Biochemist: The target is a bacterial stress protein, possibly just one domain of it, and the binder is a nanobody.

Target sequence: MVEHLVILKFKPGTTSEQLETFLESAWGLRDKIEGIVDLSAGANYTERSQGFTHGVCVRFTDKAALDHYLPHPAHVEVVENCIKPIVDDIIVIDYEF

Starting nanobody: QVQLVESGGGLVQPGGSLRLSCAASGSVGSIHRMGWYRQAPGEQRESVASMSYYGETKYADSVKGRFTISRDNAKNTVALQMNSLKPEDTAVYYCHARLLIYDSLDDYWGQGTQVTVSS

In silico complex, binder last:
Amino acid sequence: MVEHLVILKFKPGTTSEQLETFLESAWGLRDKIEGIVDLSAGANYTERSQGFTHGVCVRFTDKAALDHYLPHPAHVEVVENCIKPIVDDIIVIDYEF
Amino acid sequence: QVQLVESGGGLVQPGGSLRLSCAASGSVGSIHRMGWYRQAPGEQRESVASMSYYGETKYADSVKGRFTISRDNAKNTVALQMNSLKPEDTAVYYCHARLLIYDSLDDYWGQGTQVTVSS
């Protein structure tokens, strides 16, 4: 299996509506893309994140499923419409288990 | 997969002006942020100015009011108009681009262009 971990920092002035849209759209990917074993997304509730406020965790069956997910039109739509306008920084970790 | 090419550096007298330009080429989507860093001999590379795809600008305090960044998203170019140049502005200036490739931010750097401010 592959774990795809994404943490995000957003620009000052990002609205609650923009963040809700981002989270709803990220959760919606679960039903739109083959090879996803599980998906979660949420707002950080602790103070240890160095300004990163949100996370997305996507579990895939294998590396090929991750490679299919990245360019998938549904994922690209979320990135272009919901992330790119408001993102300040992203850290990504991918690992096999 | 992305190449950044700088131009416009050179030798100029104190109080003079230069315009740096940078073009991004290769297979790119939208470039999230473009800008300029500089490094003087014996110093760390520092941010000078940058502009997001949507026009948000950031400037180092040392250059505010003297430098102006501009960007052409259709041509994937960024320019830095440098006015009222001081000897302290002498450095190698590097073009920088941050690309959002799917859900990852990747950084690309140019080779650098020398700016020398001396009498």

Where is the site?

Structural biologist: It spans helix, strand and loop residues. Numbering each chain sequentially, the nanobody's CDR3 reaches target H4, the helical stretch from L70 to V79, and D89 and I90 on a strand. CDR1 and CDR2 meet the target loop holding K84, P85 and V87. The structures and changes in binding we discuss are all computed, not measured.

Biochemist: Each candidate is compared with the template, the best design so far. What does Y102K do, in CDR3?

Structural biologist: Y102 rests against target L70, P71 and V76. With lysine, the modelled interface deteriorates. No reliable pose emerges, and a positive charge may suit this spot poorly.

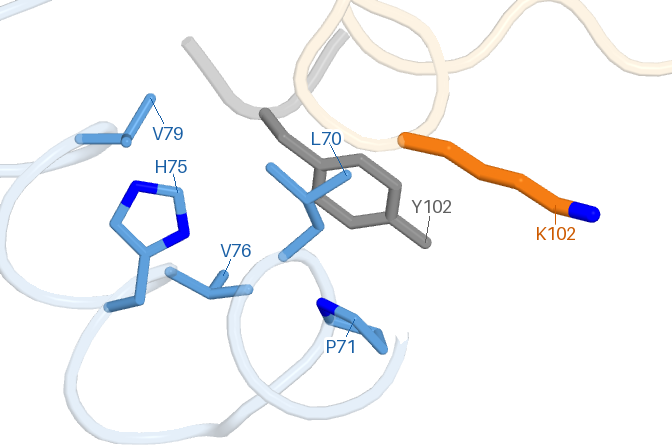
Y102K overlaid on the template's pose near target L70, P71 and V76, with the old side chain gray, the new one orange and target residues blue. Throughout, dashed lines are the polar contacts of just the one model drawn; the description keeps to bonds found in a majority of the models.

Biochemist: And S30R, in CDR1?

Structural biologist: S30 hydrogen-bonds to target K84. The predicted effect is negative, and the binding geometry becomes uncertain. Arginine beside that lysine could bring charge repulsion.

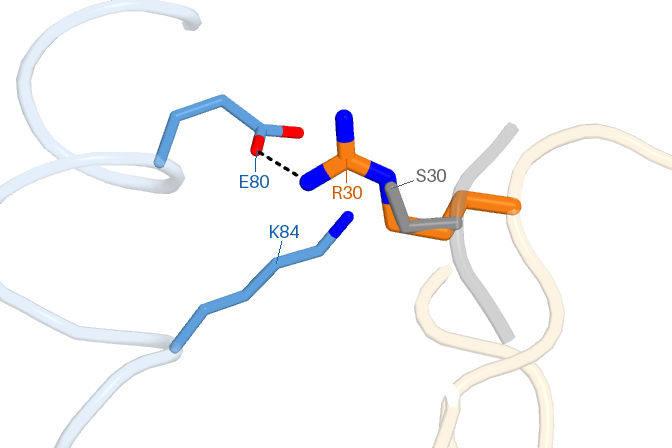
S30R with target E80 and K84.

Biochemist: What about H32Y, in the same loop?

Structural biologist: H32 lies against target V87 and hydrogen-bonds to its backbone. This candidate is predicted to bind more tightly and becomes the template. Tyrosine makes the same contacts, so they don't explain the gain.

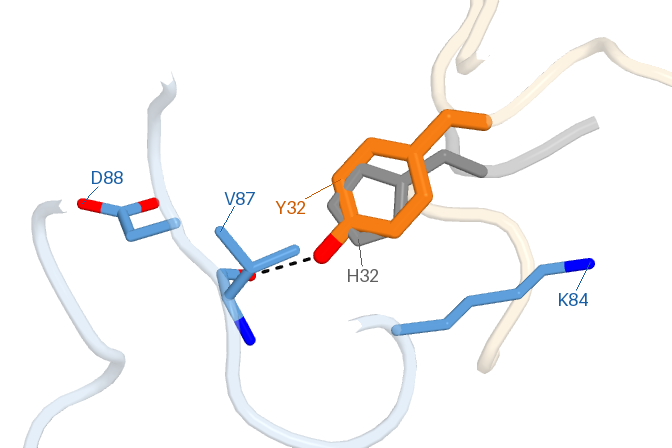
H32Y with target K84, V87 and D88.

Biochemist: How does D103L fare, in CDR3?

Structural biologist: D103 hydrogen-bonds to target H4 and sits against H75. The modelled interface deteriorates sharply, leaving no dependable pose. Leucine is close to aspartate in size but cannot hydrogen-bond through its side chain, which probably matters beside these histidines.

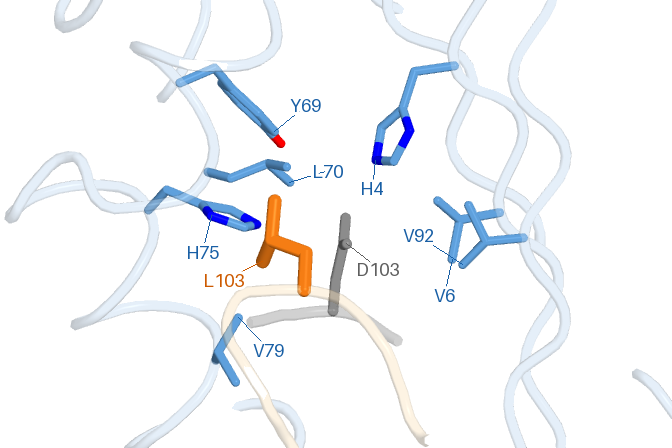
D103L overlaid on the template's pose near target H4, V6 and H75.

Biochemist: And R98Y, also in CDR3?

Structural biologist: R98 forms a salt bridge with target D89. The predicted effect is strongly negative. The nanobody can't be placed with confidence, plausibly because tyrosine offers the aspartate no countercharge.

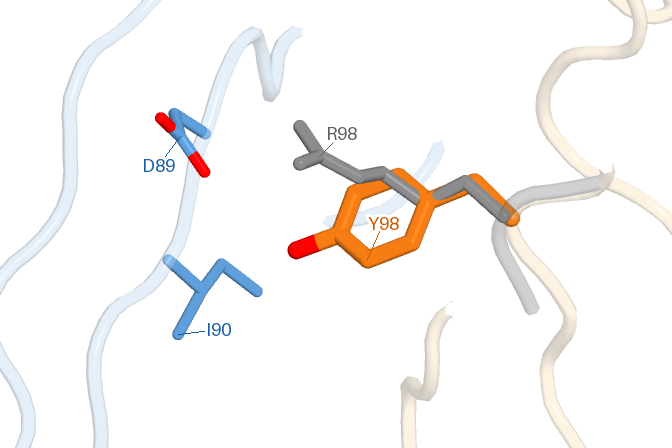
R98Y overlaid on the template's pose near target D89 and I90.

Biochemist: What happens with Y53M, in CDR2?

Structural biologist: In the template, Y53 leans on target K84. The methionine candidate is predicted to bind more weakly, and its pose is uncertain. A flat ring may support the lysine's long side chain better than a flexible one does.

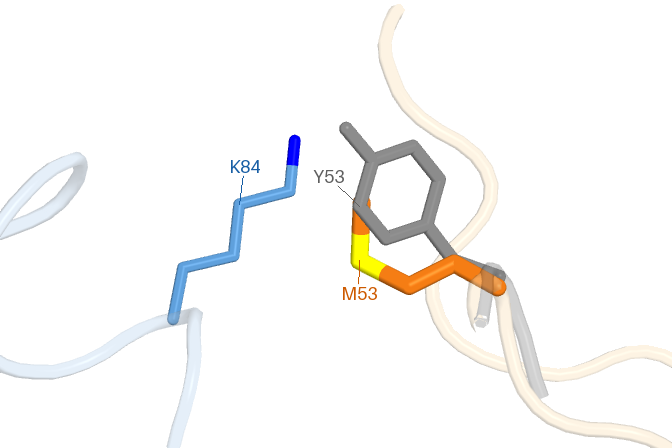
Y53M overlaid on the template's pose near target K84.

Biochemist: What does D103Y do?

Structural biologist: It replaces the aspartate that meets target H4 and H75, and the modelled interface deteriorates badly. No convincing pose results. Tyrosine can hydrogen-bond, but it is uncharged and probably too long here.

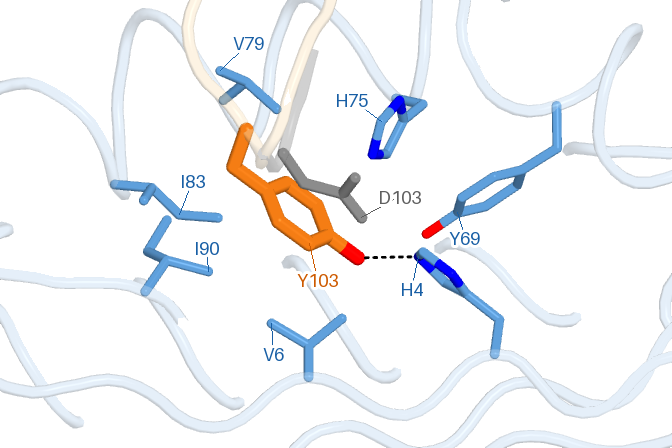
D103Y with target H4, V6, Y69 and H75.

Biochemist: And D103W?

Structural biologist: The same aspartate, with its bond to target H4, gives way to tryptophan. Predicted binding is much weaker, again without a trustworthy pose. Added bulk and lost charge are both plausible causes.

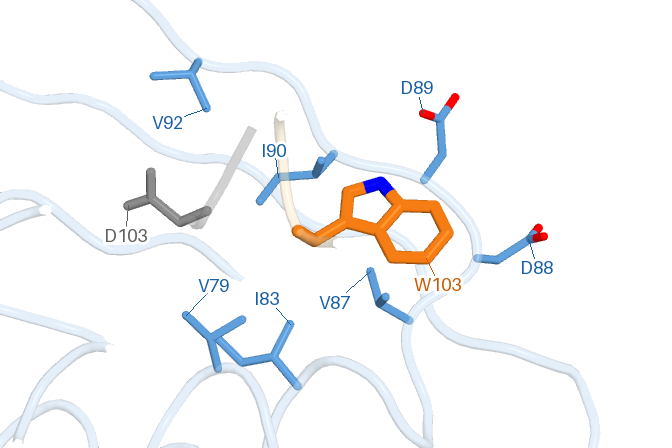
D103W with target V79, I83, I90 and V92.

Biochemist: What about L105N, further along CDR3?

Structural biologist: L105 nestles against target D89 and I90. The predicted effect is large and negative, with no well-defined placement. Polar asparagine is likely a poor substitute for leucine against the isoleucine.

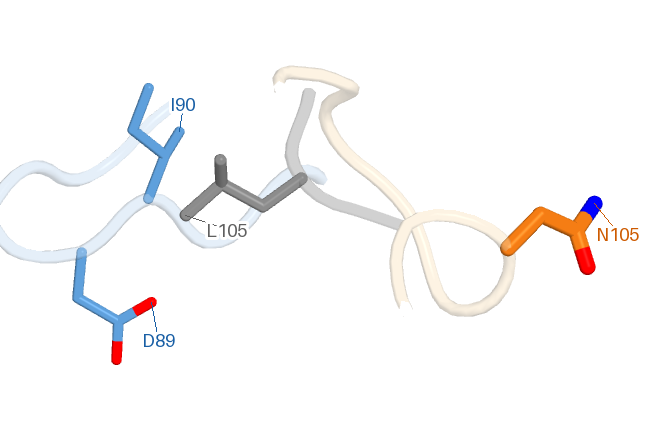
L105N overlaid on the template's pose near target D89 and I90.

Biochemist: How do the combined edits Y54D+K58R+D106E fare?

Structural biologist: In CDR2, Y54 touches target P85 and K58 forms a salt bridge with target D88, while D106 in CDR3 has no lasting contact. The modelled interface improves greatly, and all three edits enter the template. D54 forms a salt bridge with target K11, R58 keeps the one with D88, and E106 still has no stable partner. The added charge pair could help, but no edit can be credited individually.

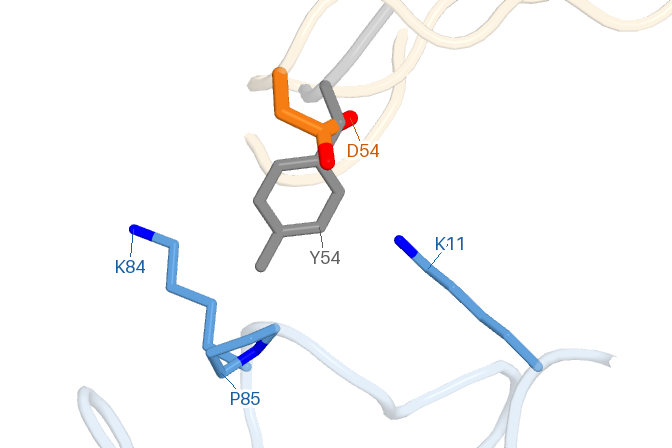
Y54D with target K11, K84 and P85.

Biochemist: What does Y53I do on that template?

Structural biologist: Y53 still rests on target K84. This candidate is predicted to bind far more weakly. Isoleucine holds no persistent contact with the target, which, together with the methionine result, suggests that the ring's shape and reach matter beyond hydrophobicity.

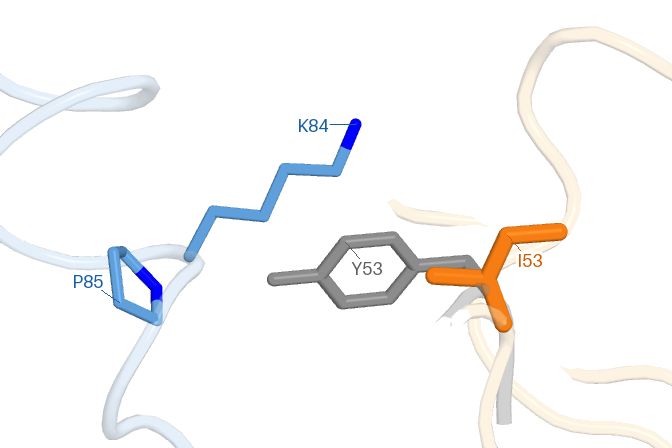
Y53I with target K84 and P85.

Biochemist: And Y102V?

Structural biologist: Here Y102 covers target L70 and P71. With valine the modelled interface deteriorates markedly, and the pose is unresolved. A short, branched side chain may not reach that helical surface.

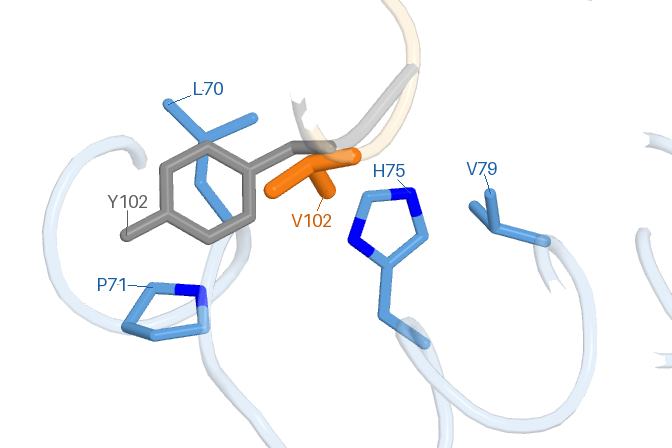
Y102V with target L70, P71, H75 and V79.

Biochemist: What about Y32H, which restores the starting residue?

Structural biologist: Y32 now touches target K84 and V87 and hydrogen-bonds to the V87 backbone. The predicted effect is positive, so this becomes the template. H32 stays against V87 but bonds to the K84 backbone, and nanobody E56 gains a salt bridge with target K11. Each ring has now been favored once, so the preference may depend on the three edits adopted in between.

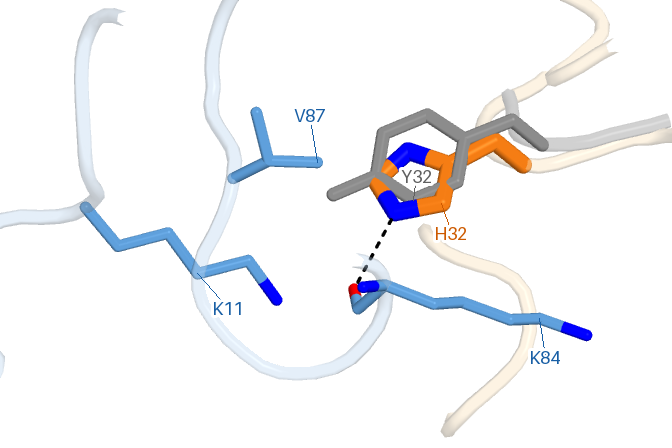
Y32H with target K11, K84 and V87.

Biochemist: How does Y102E fare?

Structural biologist: The tyrosine again lies on target L70 and P71. Predicted binding is essentially unchanged, and the template stays. E102 touches only L70, and nanobody H32 loses its packing against target V87. A ring is apparently not essential. Glutamate may offer the reach valine lacks without lysine's positive charge, although those candidates had different templates.

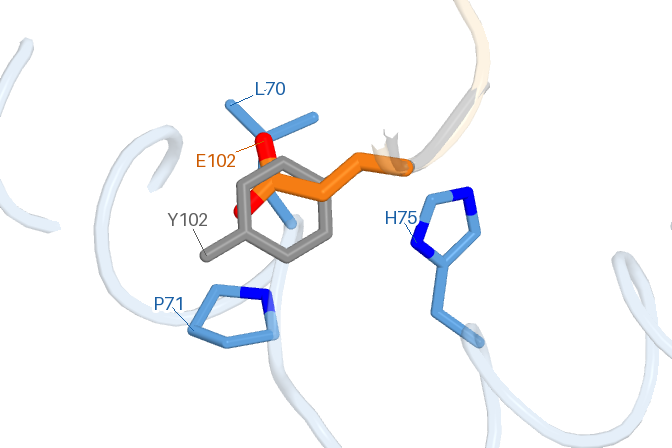
Y102E with target L70, P71 and H75.

Biochemist: And D54A+L100I+D103S?

Structural biologist: By now D54 only grazes target K11. L100, in CDR3, fits against target V79 and K84, and D103 meets H4 and H75. The modelled interface deteriorates severely, and no credible pose remains. Two acidic groups go and the leucine changes shape at once, so this candidate alone can't apportion the loss.

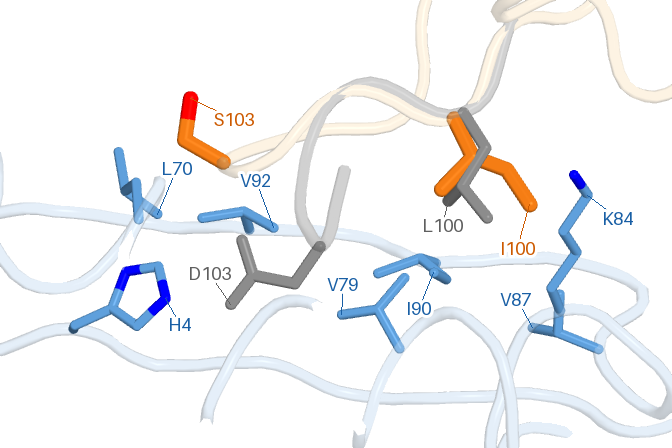
D103S and L100I overlaid on the template's pose near target H4, V79, K84 and V92.

Biochemist: What does D103H do?

Structural biologist: It exchanges the aspartate at target H4 and H75 for another polar residue. The predicted effect is strongly negative. Yet H103 hydrogen-bonds to both histidines and packs against them and V6, while nanobody Y102 gains target V76. Meanwhile, nanobody L100 loses target V79, and nanobody S104 loses target V92. The ring may displace its neighbors, and extra local contacts apparently don't make up for that or for the missing charge.

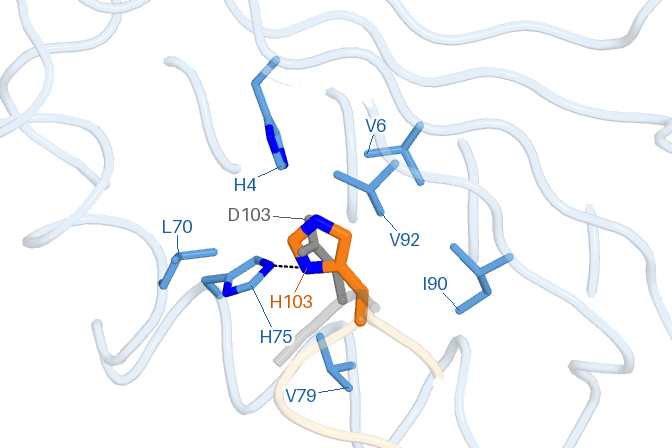
D103H with target H4, V6, H75, V79 and V92.

Biochemist: And D103S by itself?

Structural biologist: Starting from the same contacts with target H4 and H75, the candidate is predicted to bind more weakly. S103 only brushes target H4, H75, V79, I90 and V92. Nanobody Y102 gains target V76, but nanobody S104 loses V92. Serine probably fits without replacing aspartate's interactions. The loss is milder than with D54A+L100I+D103S, suggesting that one or both of those other edits add a cost.

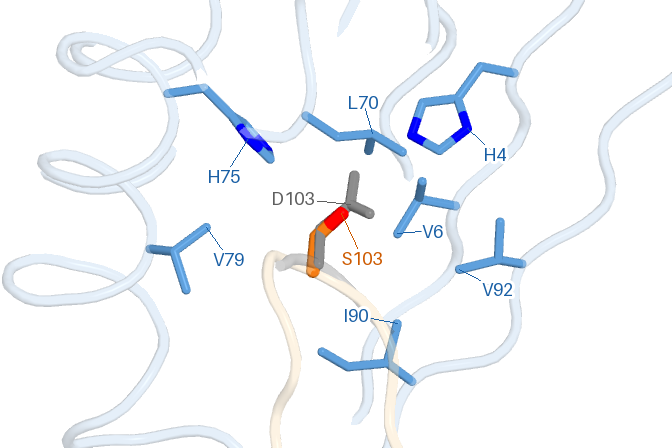
D103S with target H4, H75, V79, I90 and V92.

Biochemist: Which design is best overall?

Structural biologist: The one carrying Y54D+K58R+D106E, with histidine back at position 32. It is predicted to bind much more tightly than the starting nanobody, and its interface is modelled with confidence.

Final nanobody: QVQLVESGGGLVQPGGSLRLSCAASGSVGSIHRMGWYRQAPGEQRESVASMSYDGETRYADSVKGRFTISRDNAKNTVALQMNSLKPEDTAVYYCHARLLIYDSLEDYWGQGTQVTVSS

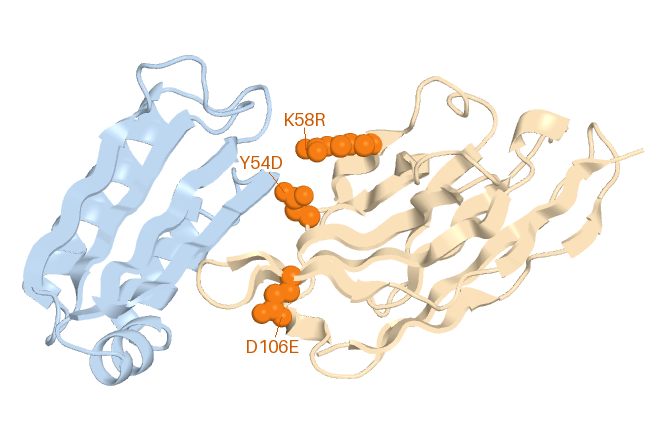
The whole final complex, with the target pale blue, the nanobody pale orange and side chains that differ from the start as orange spheres.

Biochemist: So what does this target want from a binder?

Structural biologist: In CDR3, the predictions favor a compact acid, D103, at target H4 and H75, a positive R98 opposite target D89, and hydrophobic L105 against target I90. Nanobody L100 covers target V79 and K84, and nanobody S104 touches target V92, though neither is edited alone. Position 102 seems to need reach toward target L70, with tyrosine or glutamate serving about equally.

In the other loops, they favor aromatic Y53 on target K84 and a hydrogen-bonding ring at position 32 beside target V87, histidine in the final setting. The best design also matches charges, pairing nanobody E56 with target K11 and nanobody R58 with target D88, although their separate contributions are unknown.

The predictions argue against replacing nanobody D103, especially with anything larger or hydrophobic, and against losing the charge at 98, the ring at 53 or the nonpolar side chain at 105. They also disfavor arginine at 30 and lysine or valine at 102.